The target was a HicB-like antitoxin of toxin-antitoxin system domain-containing protein from Hyphomicrobiales, or possibly one domain of it.

Target sequence: MKHFVGIVEKEPGSLWSIWFPDCPGCTTAAEDFETAVGQAKDALRLWVDAAADDGGAVILPRTLDQLRTDPAVLEALAQGHAAILVPLIQESGRSVRANISLDAGLLQSIDMAAKARGLTRSAFLASAAREKILAEV

Starting nanobody, numbered sequentially along the chain: EVQLVESGGGLVQPGGSLRLSCTASGMNIRKVTSGWYRQAPGNQRELAATINVLGTTKYADSVKGRFTISRDKNTVYLQMNSLKPEDTAVYYCHLEKPLSPTTRDEYWGQGTQVTVSS

Predicted complex (target, then binder):
Amino acid sequence: MKHFVGIVEKEPGSLWSIWFPDCPGCTTAAEDFETAVGQAKDALRLWVDAAADDGGAVILPRTLDQLRTDPAVLEALAQGHAAILVPLIQESGRSVRANISLDAGLLQSIDMAAKARGLTRSAFLASAAREKILAEV
Amino acid sequence: EVQLVESGGGLVQPGGSLRLSCTASGMNIRKVTSGWYRQAPGNQRELAATINVLGTTKYADSVKGRFTISRDKNTVYLQMNSLKPEDTAVYYCHLEKPLSPTTRDEYWGQGTQVTVSS
């Protein structure tokens, strides 16, 4: 699984900002850090999907060691901003059938939670799996 | 090379509608923040609407509820409803590729005239 370095910036009176040195134009901003990180994960996926549609070269993320020589990254780190690793999960955009077995009580709870959110079982499970895959250990 | 071509401007009555289009070549609009700025005679160019990579929109207070920005792969749109004489301006397509909080690449169209008068 690819990981991209994101630079996290916060100035007094401004939003939390995250930008990706290897994905020019991919930025997010939000009022709190956890929201900004969640949006950054989604923005990264959308940006990489758009880049793939352009028929361009495969995006190979630089490591933080490599990025420390990039002038924009060097300046951000010198100002005391943080760097985080953001995992990328790319979807093919095509659904395939999968068979799974779950505890019956859990499945009922899944269906109730999905319905409360206006989601199908599949959409709820996909969302939950993505969250789990992207969460810290 | 990035090129922006606006269309859809023109003369319209107050209360009417127009839909502006901006087609980009050399750049995928979904990878950048895109938007529309406008400049009335004698005024500074001002933001009307933007849409970022996530699809999050921002609007100037003067156009909220009347203008809607949207986009597809290579085109950004501005749907302008309930037009007022105050909306008369040259409308410029703008793409912004932020590279850091302090550095960005910007691209501007040549502009399309919108005139709202009876």

All structures and binding outcomes described here were computed, and none was measured.

The first mutant carried Val53→Thr in CDR2 of the binder, where valine lightly brushed the target's Gly25, Cys26, Ala43, Leu46 and Trp47. It was a far poorer predicted binder than the starting design, and no reliable pose emerged. Threonine resembles valine in shape but trades a methyl for a hydroxyl, which was probably hard to accommodate on this largely nonpolar patch.

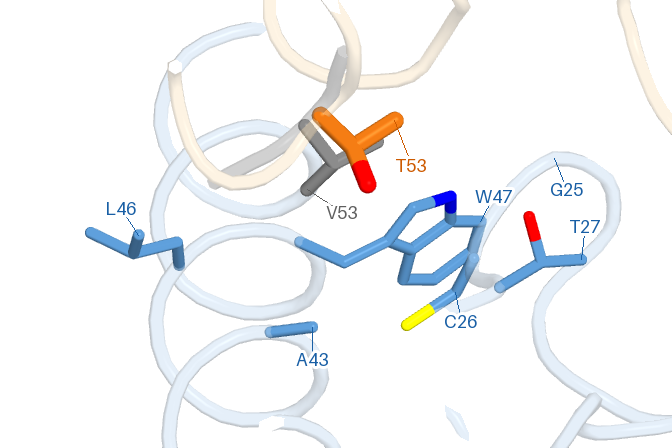
Val53→Thr laid onto the earlier pose near target Ala43, Leu46 and Trp47, with the old side chain gray, the new one orange and target residues blue. In every panel, a dashed line is a polar contact in that particular model; the text counts only contacts that most of the models share.

In CDR3, Ser100→Asp replaced a small residue that rested against the target's Trp19. The modelled interface deteriorated sharply, leaving the binder without a dependable placement. A larger, charged side chain may have fitted badly beside the indole ring.

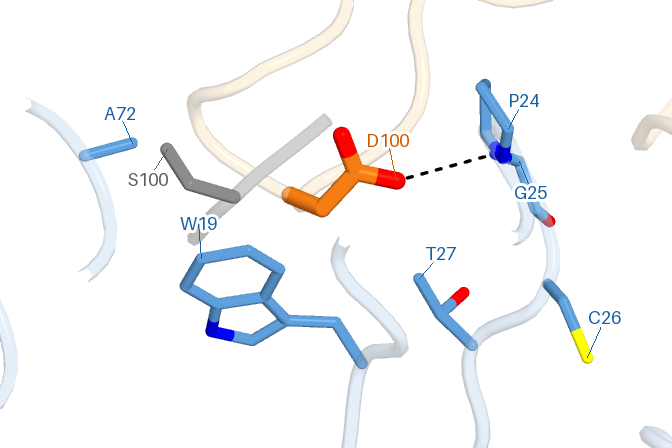
Ser100→Asp with target Trp19, Pro24, Thr27 and Ala72.

Lys97→Gln altered a CDR3 residue that lay against Pro24, in a target loop. The modelled interface improved, and this mutant became the best design so far. Glutamine kept the packing and added a hydrogen bond to the Pro24 backbone, a plausible source of the gain. Further along CDR3, Ser100, Pro101 and Thr102 reached the target helix bearing Ala72, Glu75 and Ala76. These contacts came at the expense of binder Arg30's salt bridge to target Asp53 and binder Pro98's hold on target Gly25.

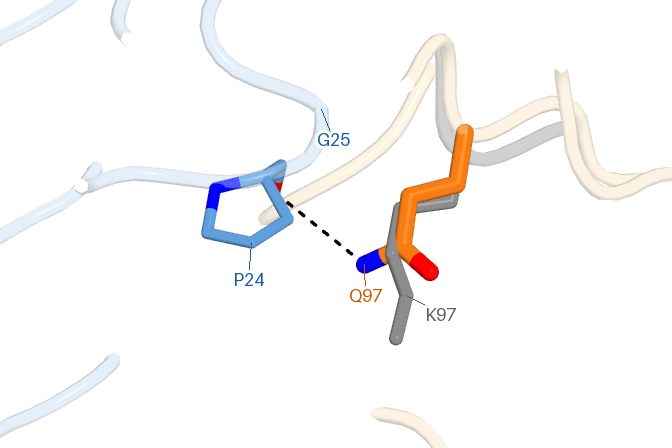
Lys97→Gln with target Pro24 and Gly25.

With Gln97 in place, Leu99→Phe enlarged a CDR3 residue that only grazed the target's Trp19, Pro24 and Ala72. The result was a poorer predicted binder. The ring settled on Pro24 and binder Pro98 regained target Gly25, but Pro101 and Thr102 lost their contacts with target Ala76 and Glu75. Better local packing may have been paid for by a shift of the loop away from that helix.

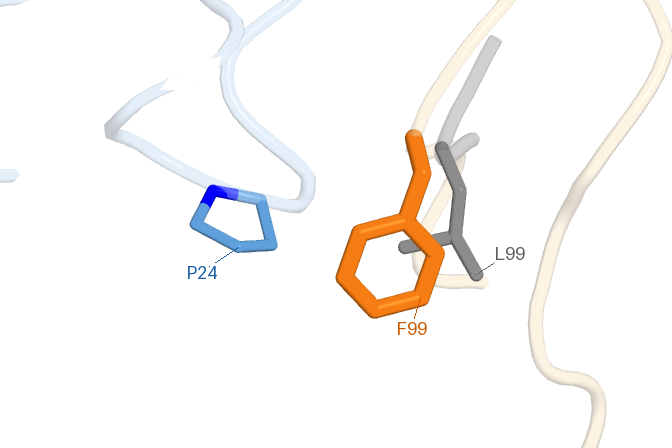
Leu99→Phe with target Pro24.

The swap Arg30→Lys concerned a CDR1 residue that by then made only glancing contact with target Ala50. The modelled interface was essentially unchanged, and arginine was retained. Lysine touched Ala50 just as lightly, while the binder's framework Lys73 gained a hydrogen bond to the backbone of target Asp53. Either long, positive side chain seemed adequate at this peripheral position.

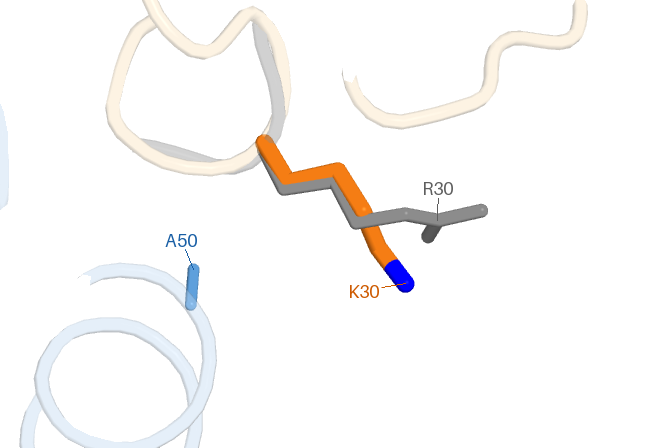
Arg30→Lys with target Ala50.

Nearby in CDR1, Asn28→Asp changed a residue that hydrogen-bonded to the backbone of target Ala50 and both packed against and hydrogen-bonded to target Asp54. Relative to the best design so far, the modelled interface deteriorated. The bonds disappeared, and the new carboxylate sat close to the like charge of Asp54, which also lost its salt bridge to binder Lys31. Salt bridges from binder Arg30 to target Asp53 and from binder Lys73 to target Asp54 did not compensate. The position appeared to need a hydrogen-bond donor free of negative charge.

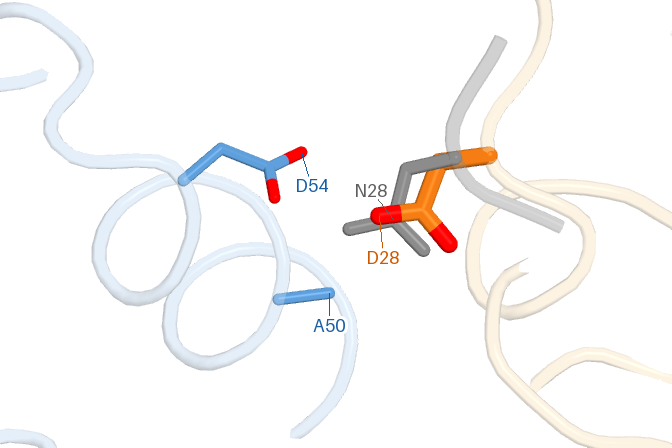
Asn28→Asp with target Ala50 and Asp54.

Val53→Asp returned to the CDR2 valine, now packed against the target's Ala43 and Trp47. This mutant was a much poorer predicted binder, and its position on the target could not be established. As with threonine, the likely difficulty was a polar group on a hydrophobic surface, here with a full charge to be stripped of water.

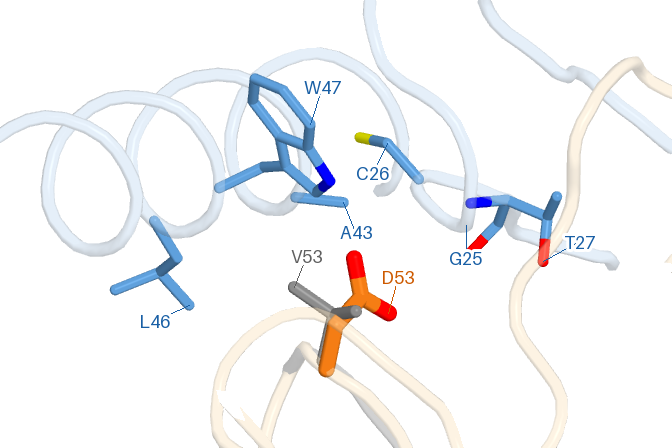
Val53→Asp laid onto the earlier pose near target Ala43, Leu46 and Trp47.

Leu99→Asn put an amide in place of the binder leucine that skimmed target Trp19, Pro24 and Ala72. A poorer predicted binder resulted. Asparagine made only faint contact with Trp19, Pro24 and Gly25. Binder Arg30 recovered its salt bridge and Pro98 its backbone hydrogen bond, but Val53, Ser100 and Pro101 slipped off target Ala43, Ala72 and Ala76, respectively. Since both an aromatic and a polar replacement fared worse, leucine may have mattered more for positioning CDR3 than for its own contacts.

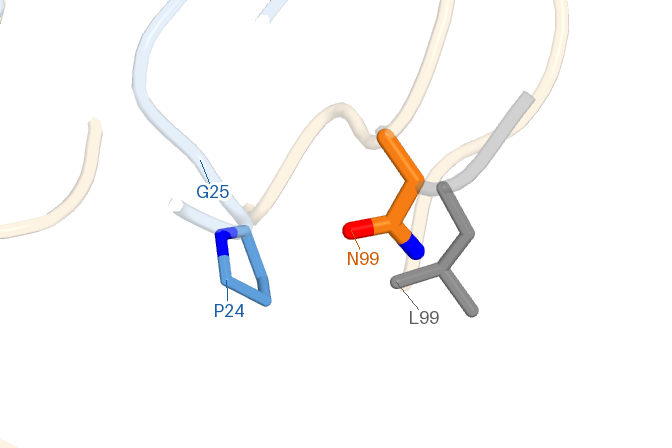
Leu99→Asn with target Pro24 and Gly25.

Asp105→Asn removed a charge from a CDR3 residue that had no persistent contact with the target. The modelled interface improved, and the swap joined Gln97 in the best design so far. Asparagine made no steady contact either. Elsewhere, binder Pro98 regained its backbone hydrogen bond to target Gly25 and Leu99 packed on Pro24, while Pro101 left Ala76. These shifts did not clearly explain the gain, although an indirect effect on loop shape, or less repulsion from the target's acidic residues, was conceivable.

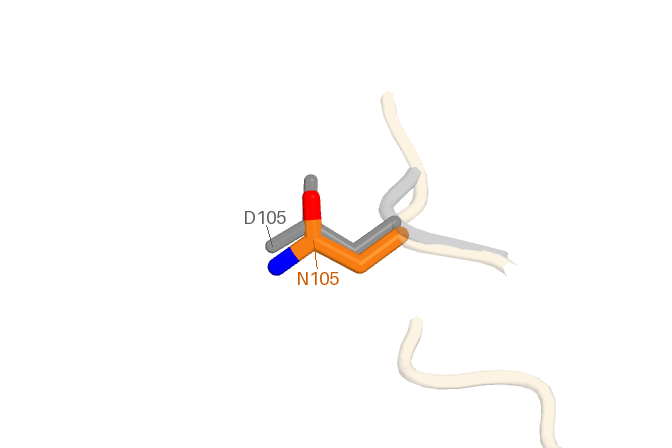
Asp105→Asn, with no target residue close enough to be drawn.

In CDR2, Leu54→Phe replaced a side chain that lay against Gln39, Asp42 and Ala43 on a target helix. The modelled interface deteriorated severely, and no trustworthy pose was found. The broad, rigid ring was perhaps unable to fit the surface that leucine occupied.

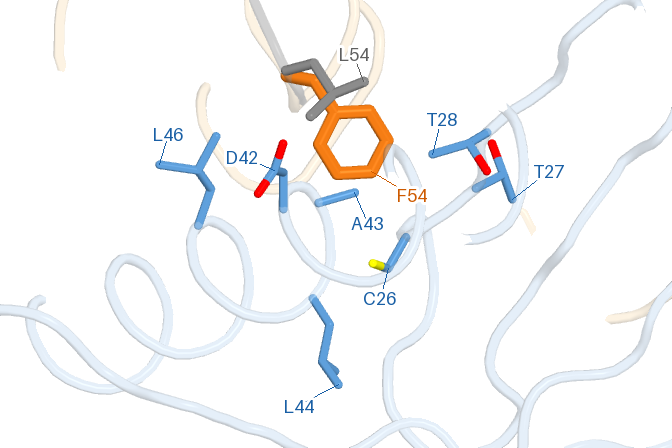
Leu54→Phe laid onto the earlier pose near target Thr28, Asp42, Ala43 and Leu46.

Val53→Ile added a carbon to the binder valine, which in the best design so far rested on target Trp47. The mutant was neither a better nor a poorer predicted binder to any appreciable degree, so valine stayed. Isoleucine packed against target Cys26 and Leu46 instead, and binder Lys31 lost its backbone hydrogen bond to Trp47. Taken with the threonine and aspartate mutants, this suggested that the site needed a nonpolar side chain but allowed some extra length.

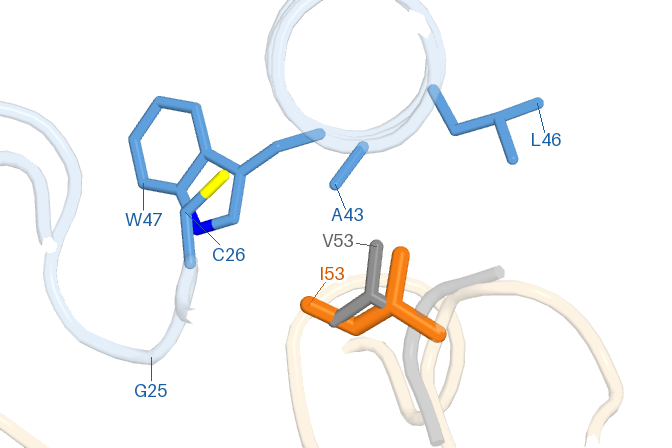
Val53→Ile with target Cys26, Ala43, Leu46 and Trp47.

Leu54→Asn placed a shorter, polar residue where the binder's leucine met target Gln39, Asp42 and Ala43. It gave a far poorer predicted binder with no well-defined placement. Although polar partners were at hand, an amide apparently could not substitute for leucine's packing. Together with the phenylalanine mutant, this implied that both shape and hydrophobicity counted here.

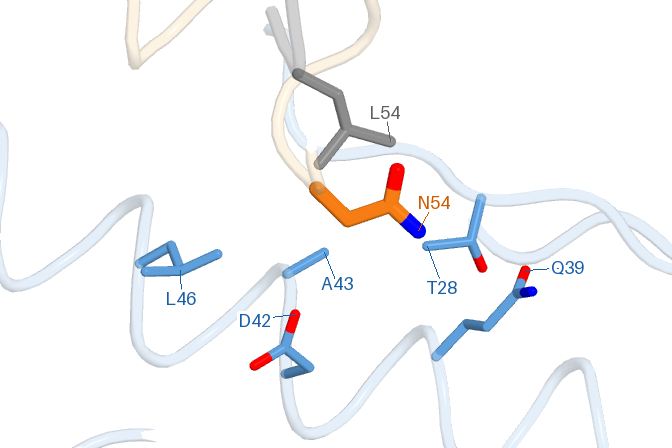
Leu54→Asn with target Gln39, Asp42, Ala43 and Leu46.

Ser100→Leu offered a hydrophobic side chain in place of the CDR3 serine lying on target Trp19. The modelled interface deteriorated greatly, and the prediction did not settle on a credible pose. Because charged aspartate and nonpolar leucine had the same effect, the simplest inference was that the position had little room, or depended on serine to shape the loop.

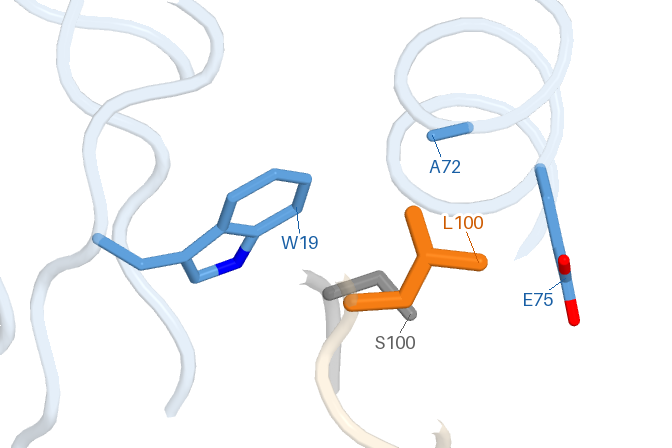
Ser100→Leu with target Trp19, Ala72 and Glu75.

Lys31→His changed a CDR1 residue that packed against target Trp47, Ala50 and Ala51, formed a salt bridge with target Asp54, and hydrogen-bonded through its backbone to Trp47. This was a much poorer predicted binder. It adopted a different pose, with histidine against target Trp19 and Thr27. Shorter and mostly uncharged, histidine probably could not reproduce lysine's combination of a long nonpolar stem and a positive tip.

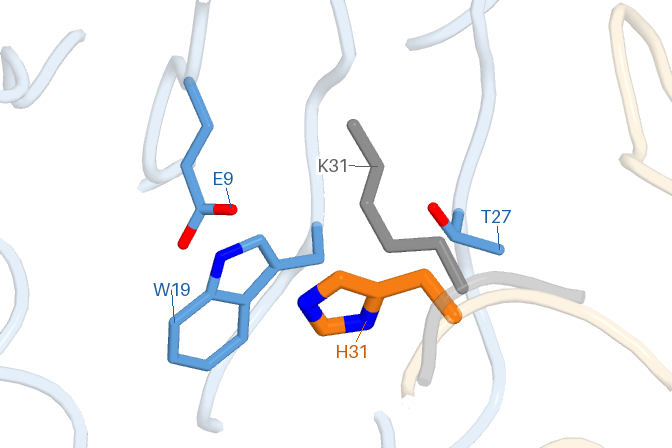
Lys31→His with target Glu9, Trp19 and Thr27, the old binder laid onto the new pose.

Pro98→Lys replaced a CDR3 residue that packed on target Thr27 and shared a backbone-to-backbone hydrogen bond with target Gly25. The modelled interface improved, and the swap was kept. Lysine preserved both interactions, lay along Trp19 and formed a salt bridge with Glu9. Binder Gln97 also gained contact with Gly25, and Ser100 and Pro101 with Glu75, while Leu99 left Pro24 and Pro101 left Glu9. The likely advantage was a side chain long enough to cover the tryptophan and still reach an acidic partner.

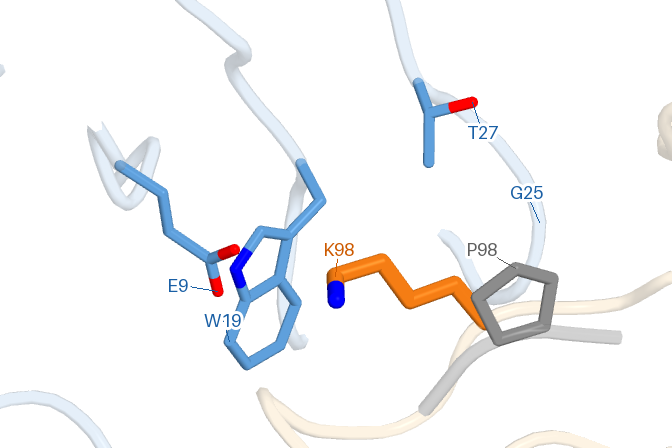
Pro98→Lys with target Glu9, Trp19, Gly25 and Thr27.

The best design overall combined Lys97→Gln, Pro98→Lys and Asp105→Asn, all in CDR3. It was a far better predicted binder than the starting nanobody, and its interface was modelled with confidence.

Final sequence: EVQLVESGGGLVQPGGSLRLSCTASGMNIRKVTSGWYRQAPGNQRELAATINVLGTTKYADSVKGRFTISRDKNTVYLQMNSLKPEDTAVYYCHLEQKLSPTTRNEYWGQGTQVTVSS

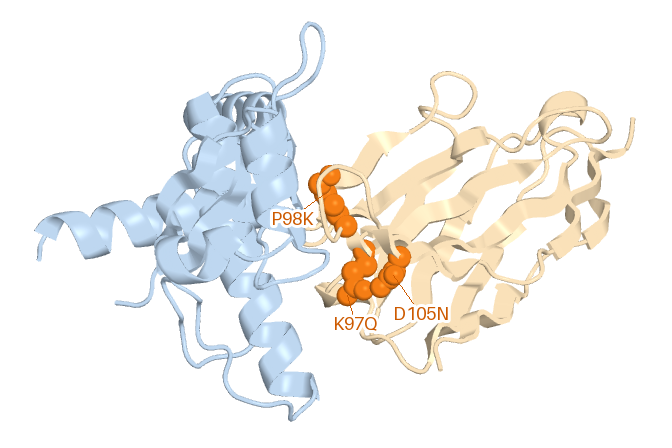
The whole final complex, with the target pale blue, the binder pale orange and the side chains that differ from the start shown as orange spheres.

Against the target helix running from Gln39 to Asp54, the predictions favored conserving the binder's CDR1 and CDR2 contacts. These were a neutral hydrogen-bond donor, Asn28, and a long positive side chain, Lys31, both directed at target Asp54, together with aliphatic packing from valine or isoleucine at binder position 53 and leucine at 54. In CDR3, they favored glutamine at 97 beside target Pro24 and Gly25, lysine at 98 across Trp19 to Glu9, leucine at 99 and a small serine at 100. Ser100, Pro101 and Thr102 together engaged the helix around target Glu75, and asparagine was preferred to aspartate at 105 despite making no steady contact. The changes they disfavored in the binder were acidic residues at 28, 53 and 100, polar replacements at 53, 54 and 99, added bulk at 54, 99 and 100, and histidine in place of Lys31.